# Design review of a minibinder against a hemerythrin-like domain-containing protein

The target was a hemerythrin-like domain-containing protein from Planctomycetota.

Target sequence: MVKLIEEFKKEHSLIVDTLSKSRKIGVDSREGQDKILSAKDFILAHLKKEDEKLYPLLRKAAKSSQRLKELLGEFDKDMNEITSYILEFFNDYTATTGSELAMELEKFVTILERRILREETFLFAEFEKLHE

Starting binder sequence: MLPTMDRAELHRYAHELNQQAGQSRSPEQRAYLARLHEELLREGGPRMSPEKVEDVRFALWYLELYAREDAERAAAAQ

Backbone model:
Amino acid sequence: MVKLIEEFKKEHSLIVDTLSKSRKIGVDSREGQDKILSAKDFILAHLKKEDEKLYPLLRKAAKSSQRLKELLGEFDKDMNEITSYILEFFNDYTATTGSELAMELEKFVTILERRILREETFLFAEFEKLHE
Amino acid sequence: MLPTMDRAELHRYAHELNQQAGQSRSPEQRAYLARLHEELLREGGPRMSPEKVEDVRFALWYLELYAREDAERAAAAQ
Repeated sequence: MVKLIEEFKKEHSLIVDTLSKSRKIGVDSREGQDKILSAKDFILAHLKKEDEKLYPLLRKAAKSSQRLKELLGEFDKDMNEITSYILEFFNDYTATTGSELAMELEKFVTILERRILREETFLFAEFEKLHE
Repeated sequence: MLPTMDRAELHRYAHELNQQAGQSRSPEQRAYLARLHEELLREGGPRMSPEKVEDVRFALWYLELYAREDAERAAAAQ
């Protein structure tokens, strides 16, 4: 269980690092584009893993914790919003190039980092408390 | 929650974040709350981005959930 949280944190770092390298290399370059596509795959796999291994345990615990129930309600809203945003970004990014794409990618990374930090700060802490 | 916070609200929230940073339940939470406190003090008021306001709102709401739970536990012990 602690090992699972460590895996999620590593996946978060991989996603952010991959997108940052794409920007650093050049978003129009073949290698930069390959990094963007790889990050899409990493994100989708990560979200699936959270849905299968993290949230079911938290929802079970929430049946007996009003605090956790309210917290999960907010994270469910956040997850729906971020999932839609992620899918929209990867659907649309091929229509932009150059400095516009680099700017949109920077905004995307900033949004992901904020959501990742919220997860690691609050949601993962609640999960770890269940396994003390 | 409001799109902006007035000066009195910002000062109250900064005090609360600072107090909770020293009493938080994990090192990660302490570091996050301390960062929000510093940013709120530095960027408070009209220059604070809507995203940062939302981060502060979420953090304070999370702390309120704990405060409510503690009050319920104290009431049950009466």

All structures and effects on binding were computed rather than measured.

## F58->H + W61->Y

The candidate carrying F58->H + W61->Y was a poorer predicted binder than the starting design, which remained the reference. In binder helix 3, F58 had packed against target F75, R118 and F122, whereas histidine reached only R118. Tyrosine at 61 kept target E74 and hydrogen-bonded to E70, but lost the tryptophan's contact with L71. The smaller, more polar rings probably covered these hydrophobic residues less well.

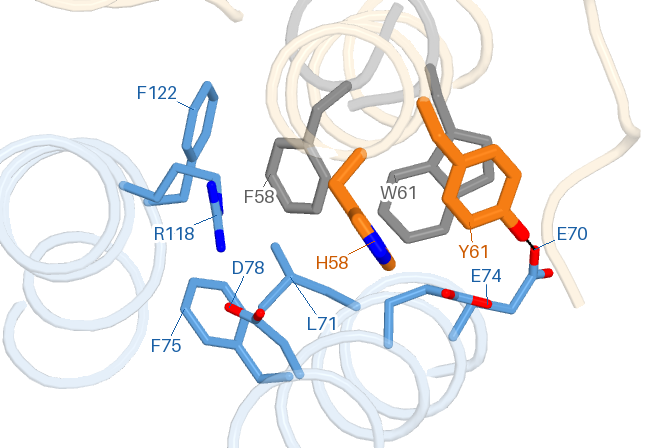
F58->H + W61->Y near target E70, L71, E74, F75, R118 and F122, with old side chains in gray, new ones in orange and target residues in blue. These views use one predicted model apiece and draw its polar contacts as dashes; the text counts only contacts that most of the models share.

## M5->K + D55->Q

With M5->K + D55->Q, the binder was predicted to bind more tightly, and this candidate became the reference. In helix 3, position 55 traded salt bridges with target R114 and R118 for packing against L117. Loop position 5 made no lasting contact in either form. Binder L2 and E54 also gained contacts, while E28 and Q29 lost some. The aspartate's salt bridges were apparently dispensable, although neither edit could be credited alone.

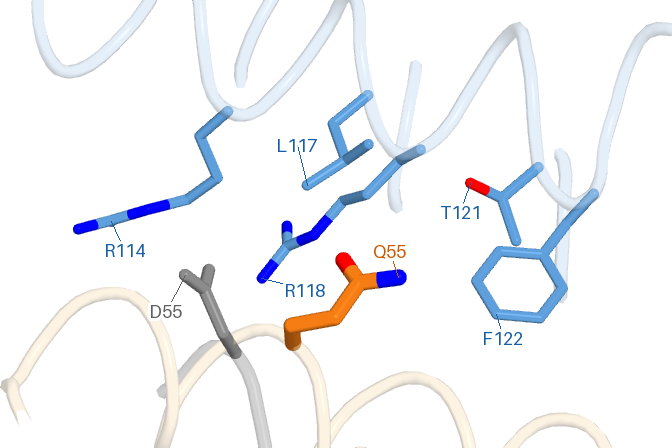
D55->Q with target R114, L117, R118, T121 and F122.

## R57->F + L65->E + R68->K

R57->F + L65->E + R68->K gave a far poorer predicted binder and was dropped. In the reference's helix 3, R57 lay near the like charge of target R118, L65 rested against target R67 and E70, and R68 formed a salt bridge with that same E70. The candidate could not be placed reliably, so its contacts were unknown. A glutamate at 65 may have been repelled by target E70.

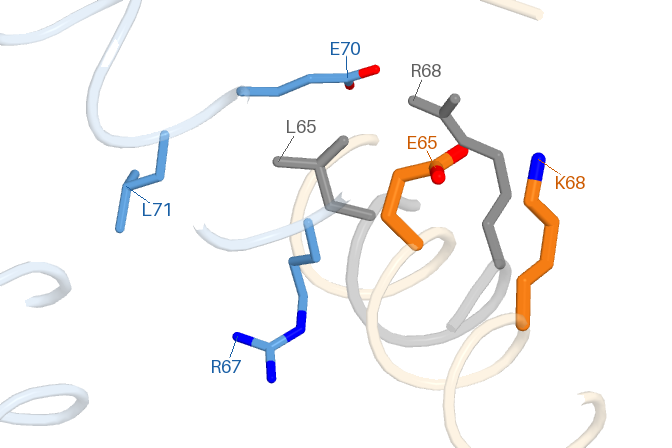
L65->E + R68->K beside target R67, E70 and L71.

## H15->F + E38->R + R73->Q

H15->F + E38->R + R73->Q gave a far better predicted binder and was carried forward as the reference. In binder helix 1, F15 grazed target L117, where histidine had made no stable contact, and nearby Q19 gained a hydrogen bond to target T121. Position 38 in helix 2 stayed out of contact. Glutamine at 73 in helix 3 removed a positive charge near target R67. Reduced repulsion and better seating of helix 1 were both plausible contributors, but the contact changes were modest for so large a gain.

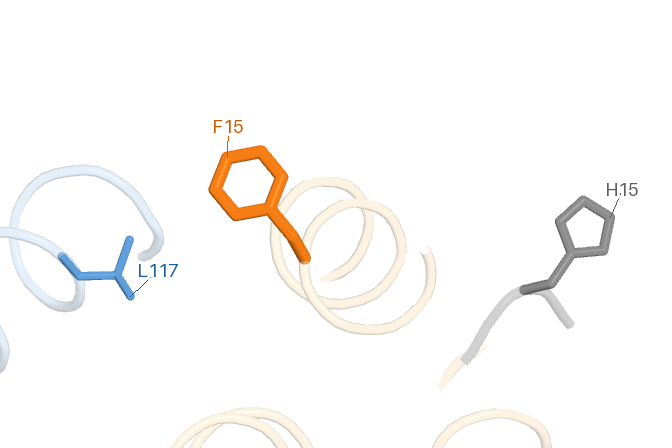
H15->F near target L117, with the old binder laid onto the new pose.

## G22->A + Y32->R + A59->G

Predicted binding was about the same after G22->A + Y32->R + A59->G, and the reference was kept. In helix 1, A22 turned the glycine's glancing contacts into packing with target T121 and F122 and a backbone hydrogen bond to K129. Removing the methyl group at 59 in helix 3 loosened contact with target F122, while position 32 in helix 2 had no steady partner before or after. Gains and losses may have cancelled.

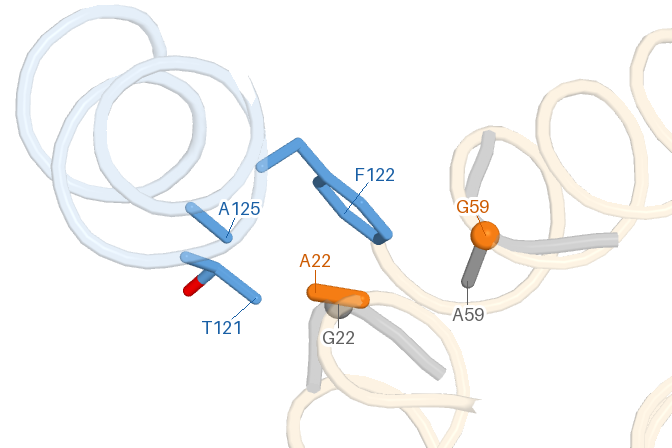
G22->A + A59->G with target T121, F122 and A125.

## A21->G + G22->A

The candidate with A21->G + G22->A was predicted to bind far more weakly than the reference. Both helix 1 positions lost their light contacts around target F122, and binder Q19 lost its hydrogen bond to target T121, although binder N18 gained packing. Since A22 had been tolerated in the previous combination, the flexible glycine at 21 may have unsettled the helix. Alternatively, A22 may have needed the room left by a glycine at 59.

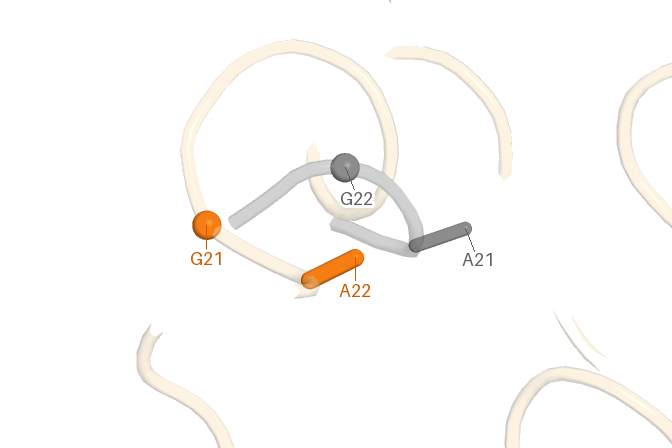
A21->G + G22->A, with the old binder laid onto the new pose and no target residue close enough to draw.

## G22->I + L65->S

G22->I + L65->S made a much poorer predicted binder and was not retained. Binder I22 packed against target T121 and F122, which glycine had only brushed, and S65 replaced packing against target E70 with a hydrogen bond. Meanwhile, binder Q19, Y62 and Y66 lost their respective contacts with target T121, L71 and K129. The branched isoleucine may have displaced its neighbours, or serine may have offered too little nonpolar surface.

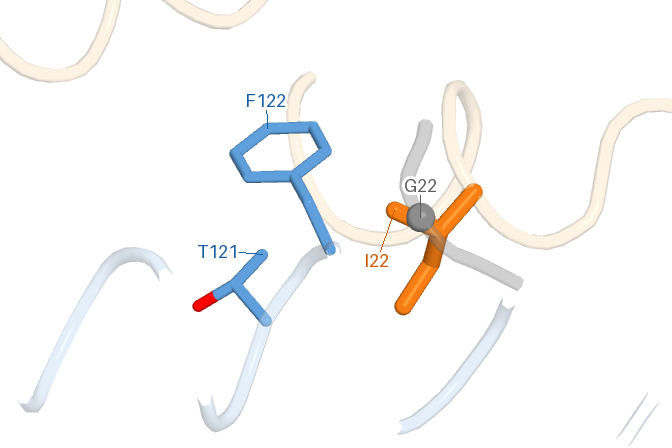
G22->I beside target T121 and F122.

## Q19->L + A59->K

Far weaker binding was predicted for Q19->L + A59->K, so the reference stood. Binder Q19 had hydrogen-bonded to target T121, and A59 had sat against target F122. No dependable bound arrangement emerged for this candidate. Leucine lacked the polar group for that bond, and a long, charged lysine probably fitted badly against the aromatic ring.

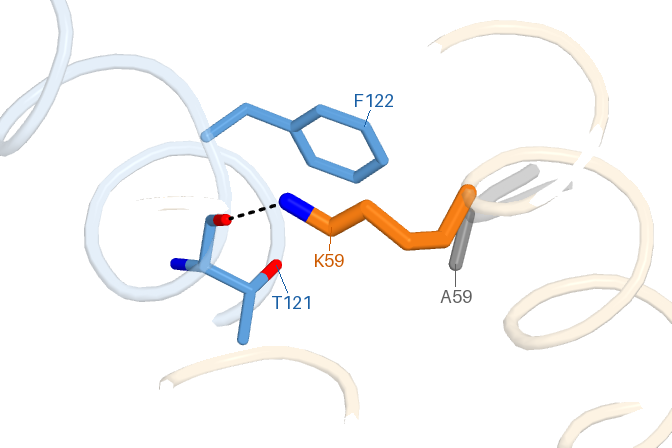
A59->K near target T121 and F122.

## R25->Q + L65->I

R25->Q + L65->I left predicted binding essentially unchanged and was not adopted. Loop position 25 gave up a marginal contact with target E132. Isoleucine at 65 preserved the leucine's packing with target E70 and added R67, while binder E51 gained a salt bridge to target R114. An aliphatic side chain of the same size seemed an adequate substitute.

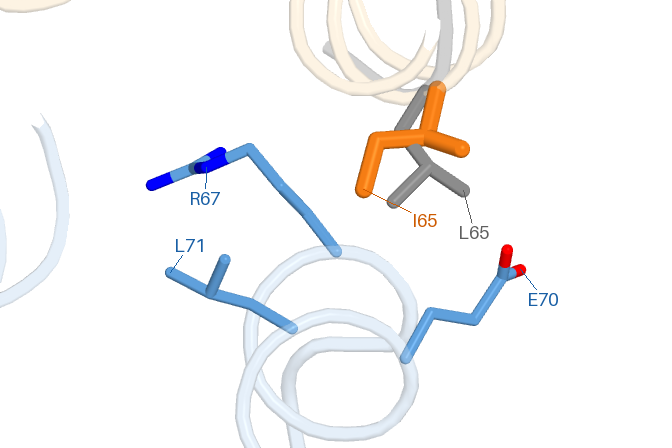
L65->I with target R67, E70 and L71.

## Q23->N + E69->S

After Q23->N + E69->S, the design was a far poorer predicted binder than the reference. In helix 3, E69 had made a hydrogen bond to target S65 and a salt bridge to R67, whereas serine merely packed against R67. In helix 1, position 23 lost a faint contact with target A125. The binder shifted, and Q19, Q55 and F58 each lost a contact, suggesting that the glutamate had helped hold it in position.

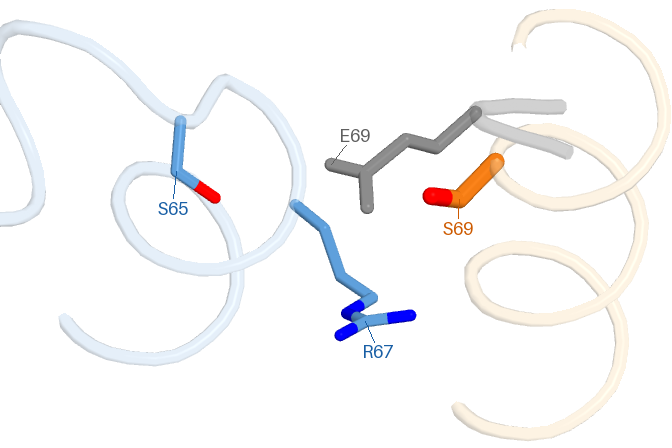
E69->S beside target S65 and R67.

## Q19->E + L65->F + R68->E

The Q19->E + L65->F + R68->E candidate was predicted to bind much more weakly and was set aside. The contacts did little to explain this: E19 still hydrogen-bonded to target T121, F65 still packed against target E70, and position 68 lost only a slight touch with E70. Reversing the charge near that acidic residue was one possible cause.

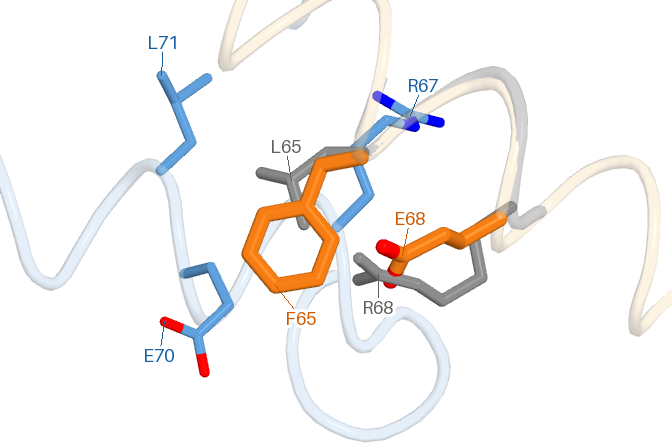
L65->F + R68->E near target R67, E70 and L71.

## F58->W + Y66->D

With F58->W + Y66->D, the candidate was predicted to bind about as tightly as the reference, which was kept. Tryptophan retained the phenylalanine's contacts with target L71, E74, R118 and F122 and added F75. In helix 3, Y66 had packed against target R67 and hydrogen-bonded to K129. Aspartate instead formed a salt bridge with R67, as binder E69 lost its own, so the new pairing may simply have replaced the old.

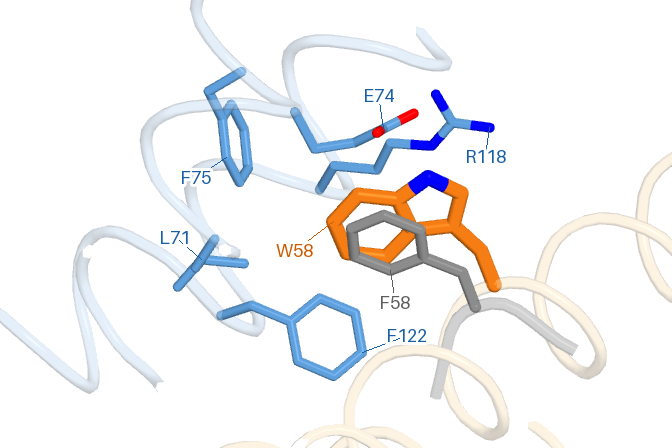
F58->W among target L71, E74, F75, R118 and F122.

## F15->H + R38->E

F15->H + R38->E, which restored two starting residues, produced a far poorer predicted binder than the reference. Position 15 lost its light contact with target L117, and position 38 again had no partner. The binder moved, breaking the contacts of Q19 and A59 with target T121 and F122, respectively. Because Q73 was still present, R73->Q alone seemed insufficient to explain the earlier gain. F15 was the likelier contributor, though a longer-range charge effect from R38 could not be excluded.

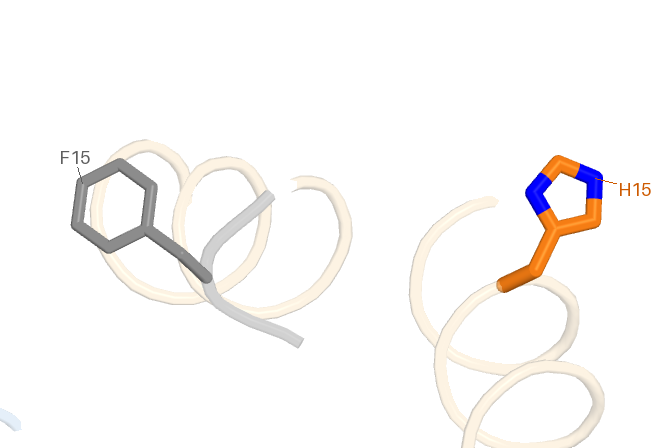
F15->H, with the old binder laid onto the new pose and no target residue near enough to show.

## R25->N + F58->M + Y62->W

Binding was predicted to be far weaker with R25->N + F58->M + Y62->W, and the edits were discarded. Methionine at 58 kept target R118 and F122 but lost L71 and E74. One turn along helix 3, W62 preserved the tyrosine's packing but not its hydrogen bond to target E126. Position 25 lost its fleeting contact with target E132, a loss tolerated earlier, which pointed toward the helix 3 edits.

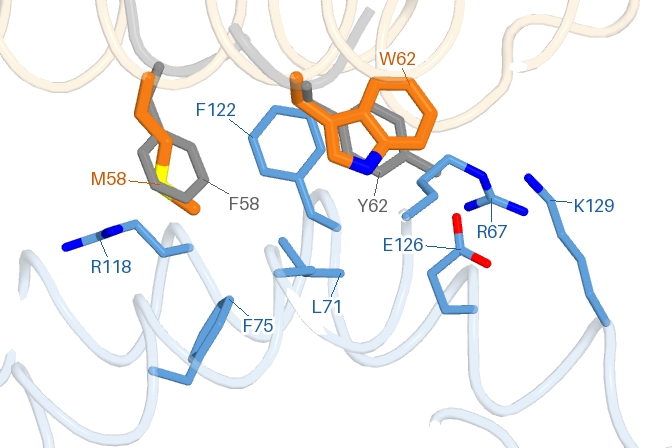
F58->M + Y62->W with target L71, F75, R118, F122 and E126 among the residues drawn.

## A21->S + S24->E + W61->H

A21->S + S24->E + W61->H yielded a much poorer predicted binder than the reference. Binder A21 and loop residue S24 had only skimmed target F122 and K129, respectively, whereas W61 had lain across target E70, L71 and E74. The new placement was too uncertain to interpret. Losing the broad indole ring was a plausible cause, consistent with the earlier candidate containing W61->Y.

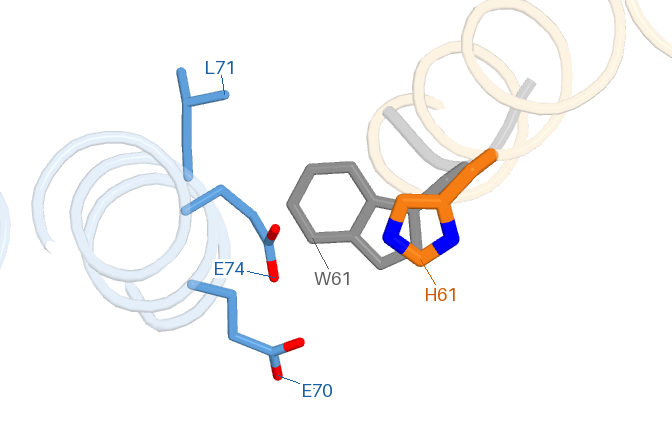
W61->H near target E70, L71 and E74, with the candidate laid onto the reference pose.

## Q55->W + A59->V

The pair Q55->W + A59->V was predicted to bind far more weakly and was not kept. W55 extended beyond the glutamine's contact with target L117 to R118, T121 and F122, and V59 still met target F122. However, binder Q19 lost its hydrogen bond, E54 its salt bridge to target R118, and F58 its packing against target L71. The added bulk probably gained local contact at the expense of the wider fit.

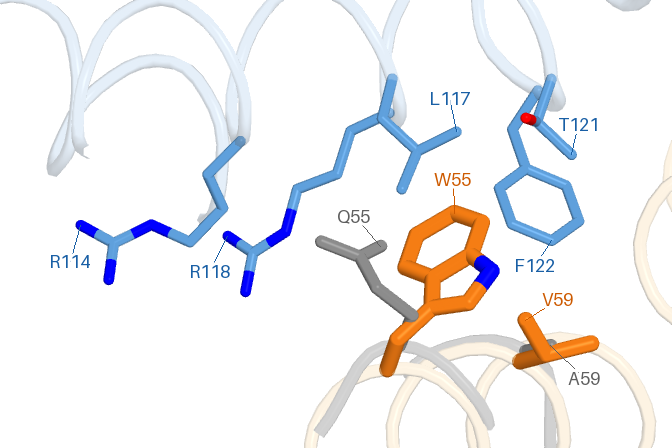
Q55->W + A59->V beside target R114, L117, R118, T121 and F122.

## F58->Q + A59->W + Y66->W

F58->Q + A59->W + Y66->W resulted in a far poorer predicted binder, leaving the reference in place. Binder F58 and A59 had both packed against target F122, and Y66 had engaged target R67 and K129. With no trustworthy model of the new complex, the cause was uncertain. Loss of the ring at 58 and crowding at 59 both agreed with earlier candidates.

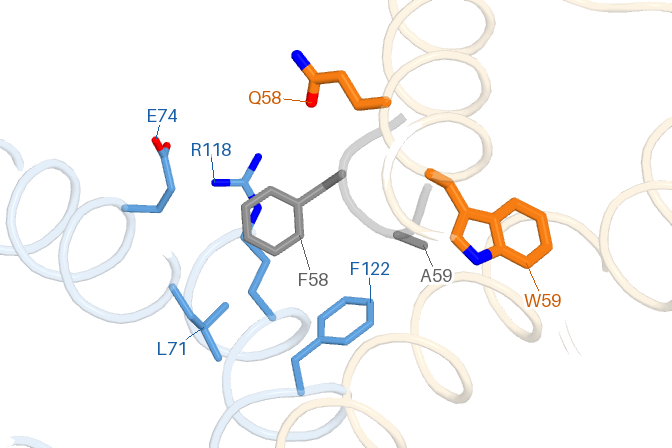
F58->Q + A59->W near target L71, E74, R118 and F122, with the candidate laid onto the reference pose.

## M5->K + H15->F + E38->R + D55->Q + R73->Q

The best design overall carried M5->K + H15->F + E38->R + D55->Q + R73->Q. It was a far better predicted binder than the start, with a confidently modelled interface.

Final binder sequence: MLPTKDRAELHRYAFELNQQAGQSRSPEQRAYLARLHRELLREGGPRMSPEKVEQVRFALWYLELYAREDAEQAAAAQ

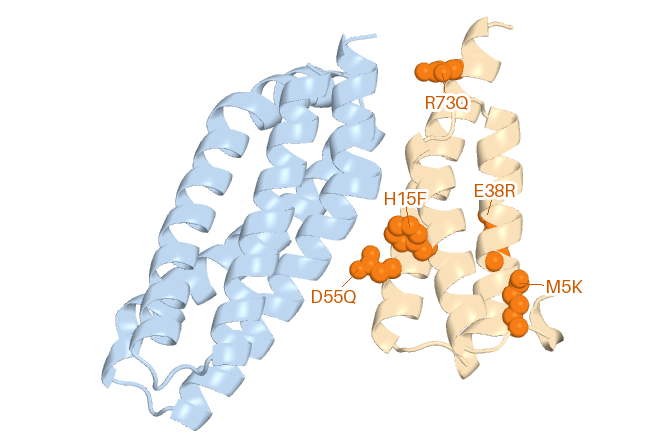
The whole final complex, with the target in pale blue, the binder in pale orange and side chains that differ from the start as orange spheres.

Because edits always came in groups, preferences at single positions remained inferences. The predictions favored an interface carried by binder helix 3, with aromatic F58, W61 and Y62 covering the surface around target L71 and F122. Position 58 appeared to need phenylalanine or tryptophan, 61 a broad ring, and 62 a tyrosine able to hydrogen-bond to target E126. Around this core, they favored a small residue at 59, leucine or isoleucine at 65, and glutamine at 55 against target L117. Binder E54 and E69 supplied acidic partners for target R118 and R67, while position 66 tolerated aspartate alongside W58. Outside helix 3, the predictions favored keeping F15 together with R38, and Q19 hydrogen-bonded to target T121.

The combinations to avoid, by these predictions, shrank the core aromatics, added bulk at 55 and 59, placed acids at 65 or 68 near target E70, or removed E69. Changes at binder positions 21 to 23 also looked risky, as they often coincided with loss of the Q19 hydrogen bond.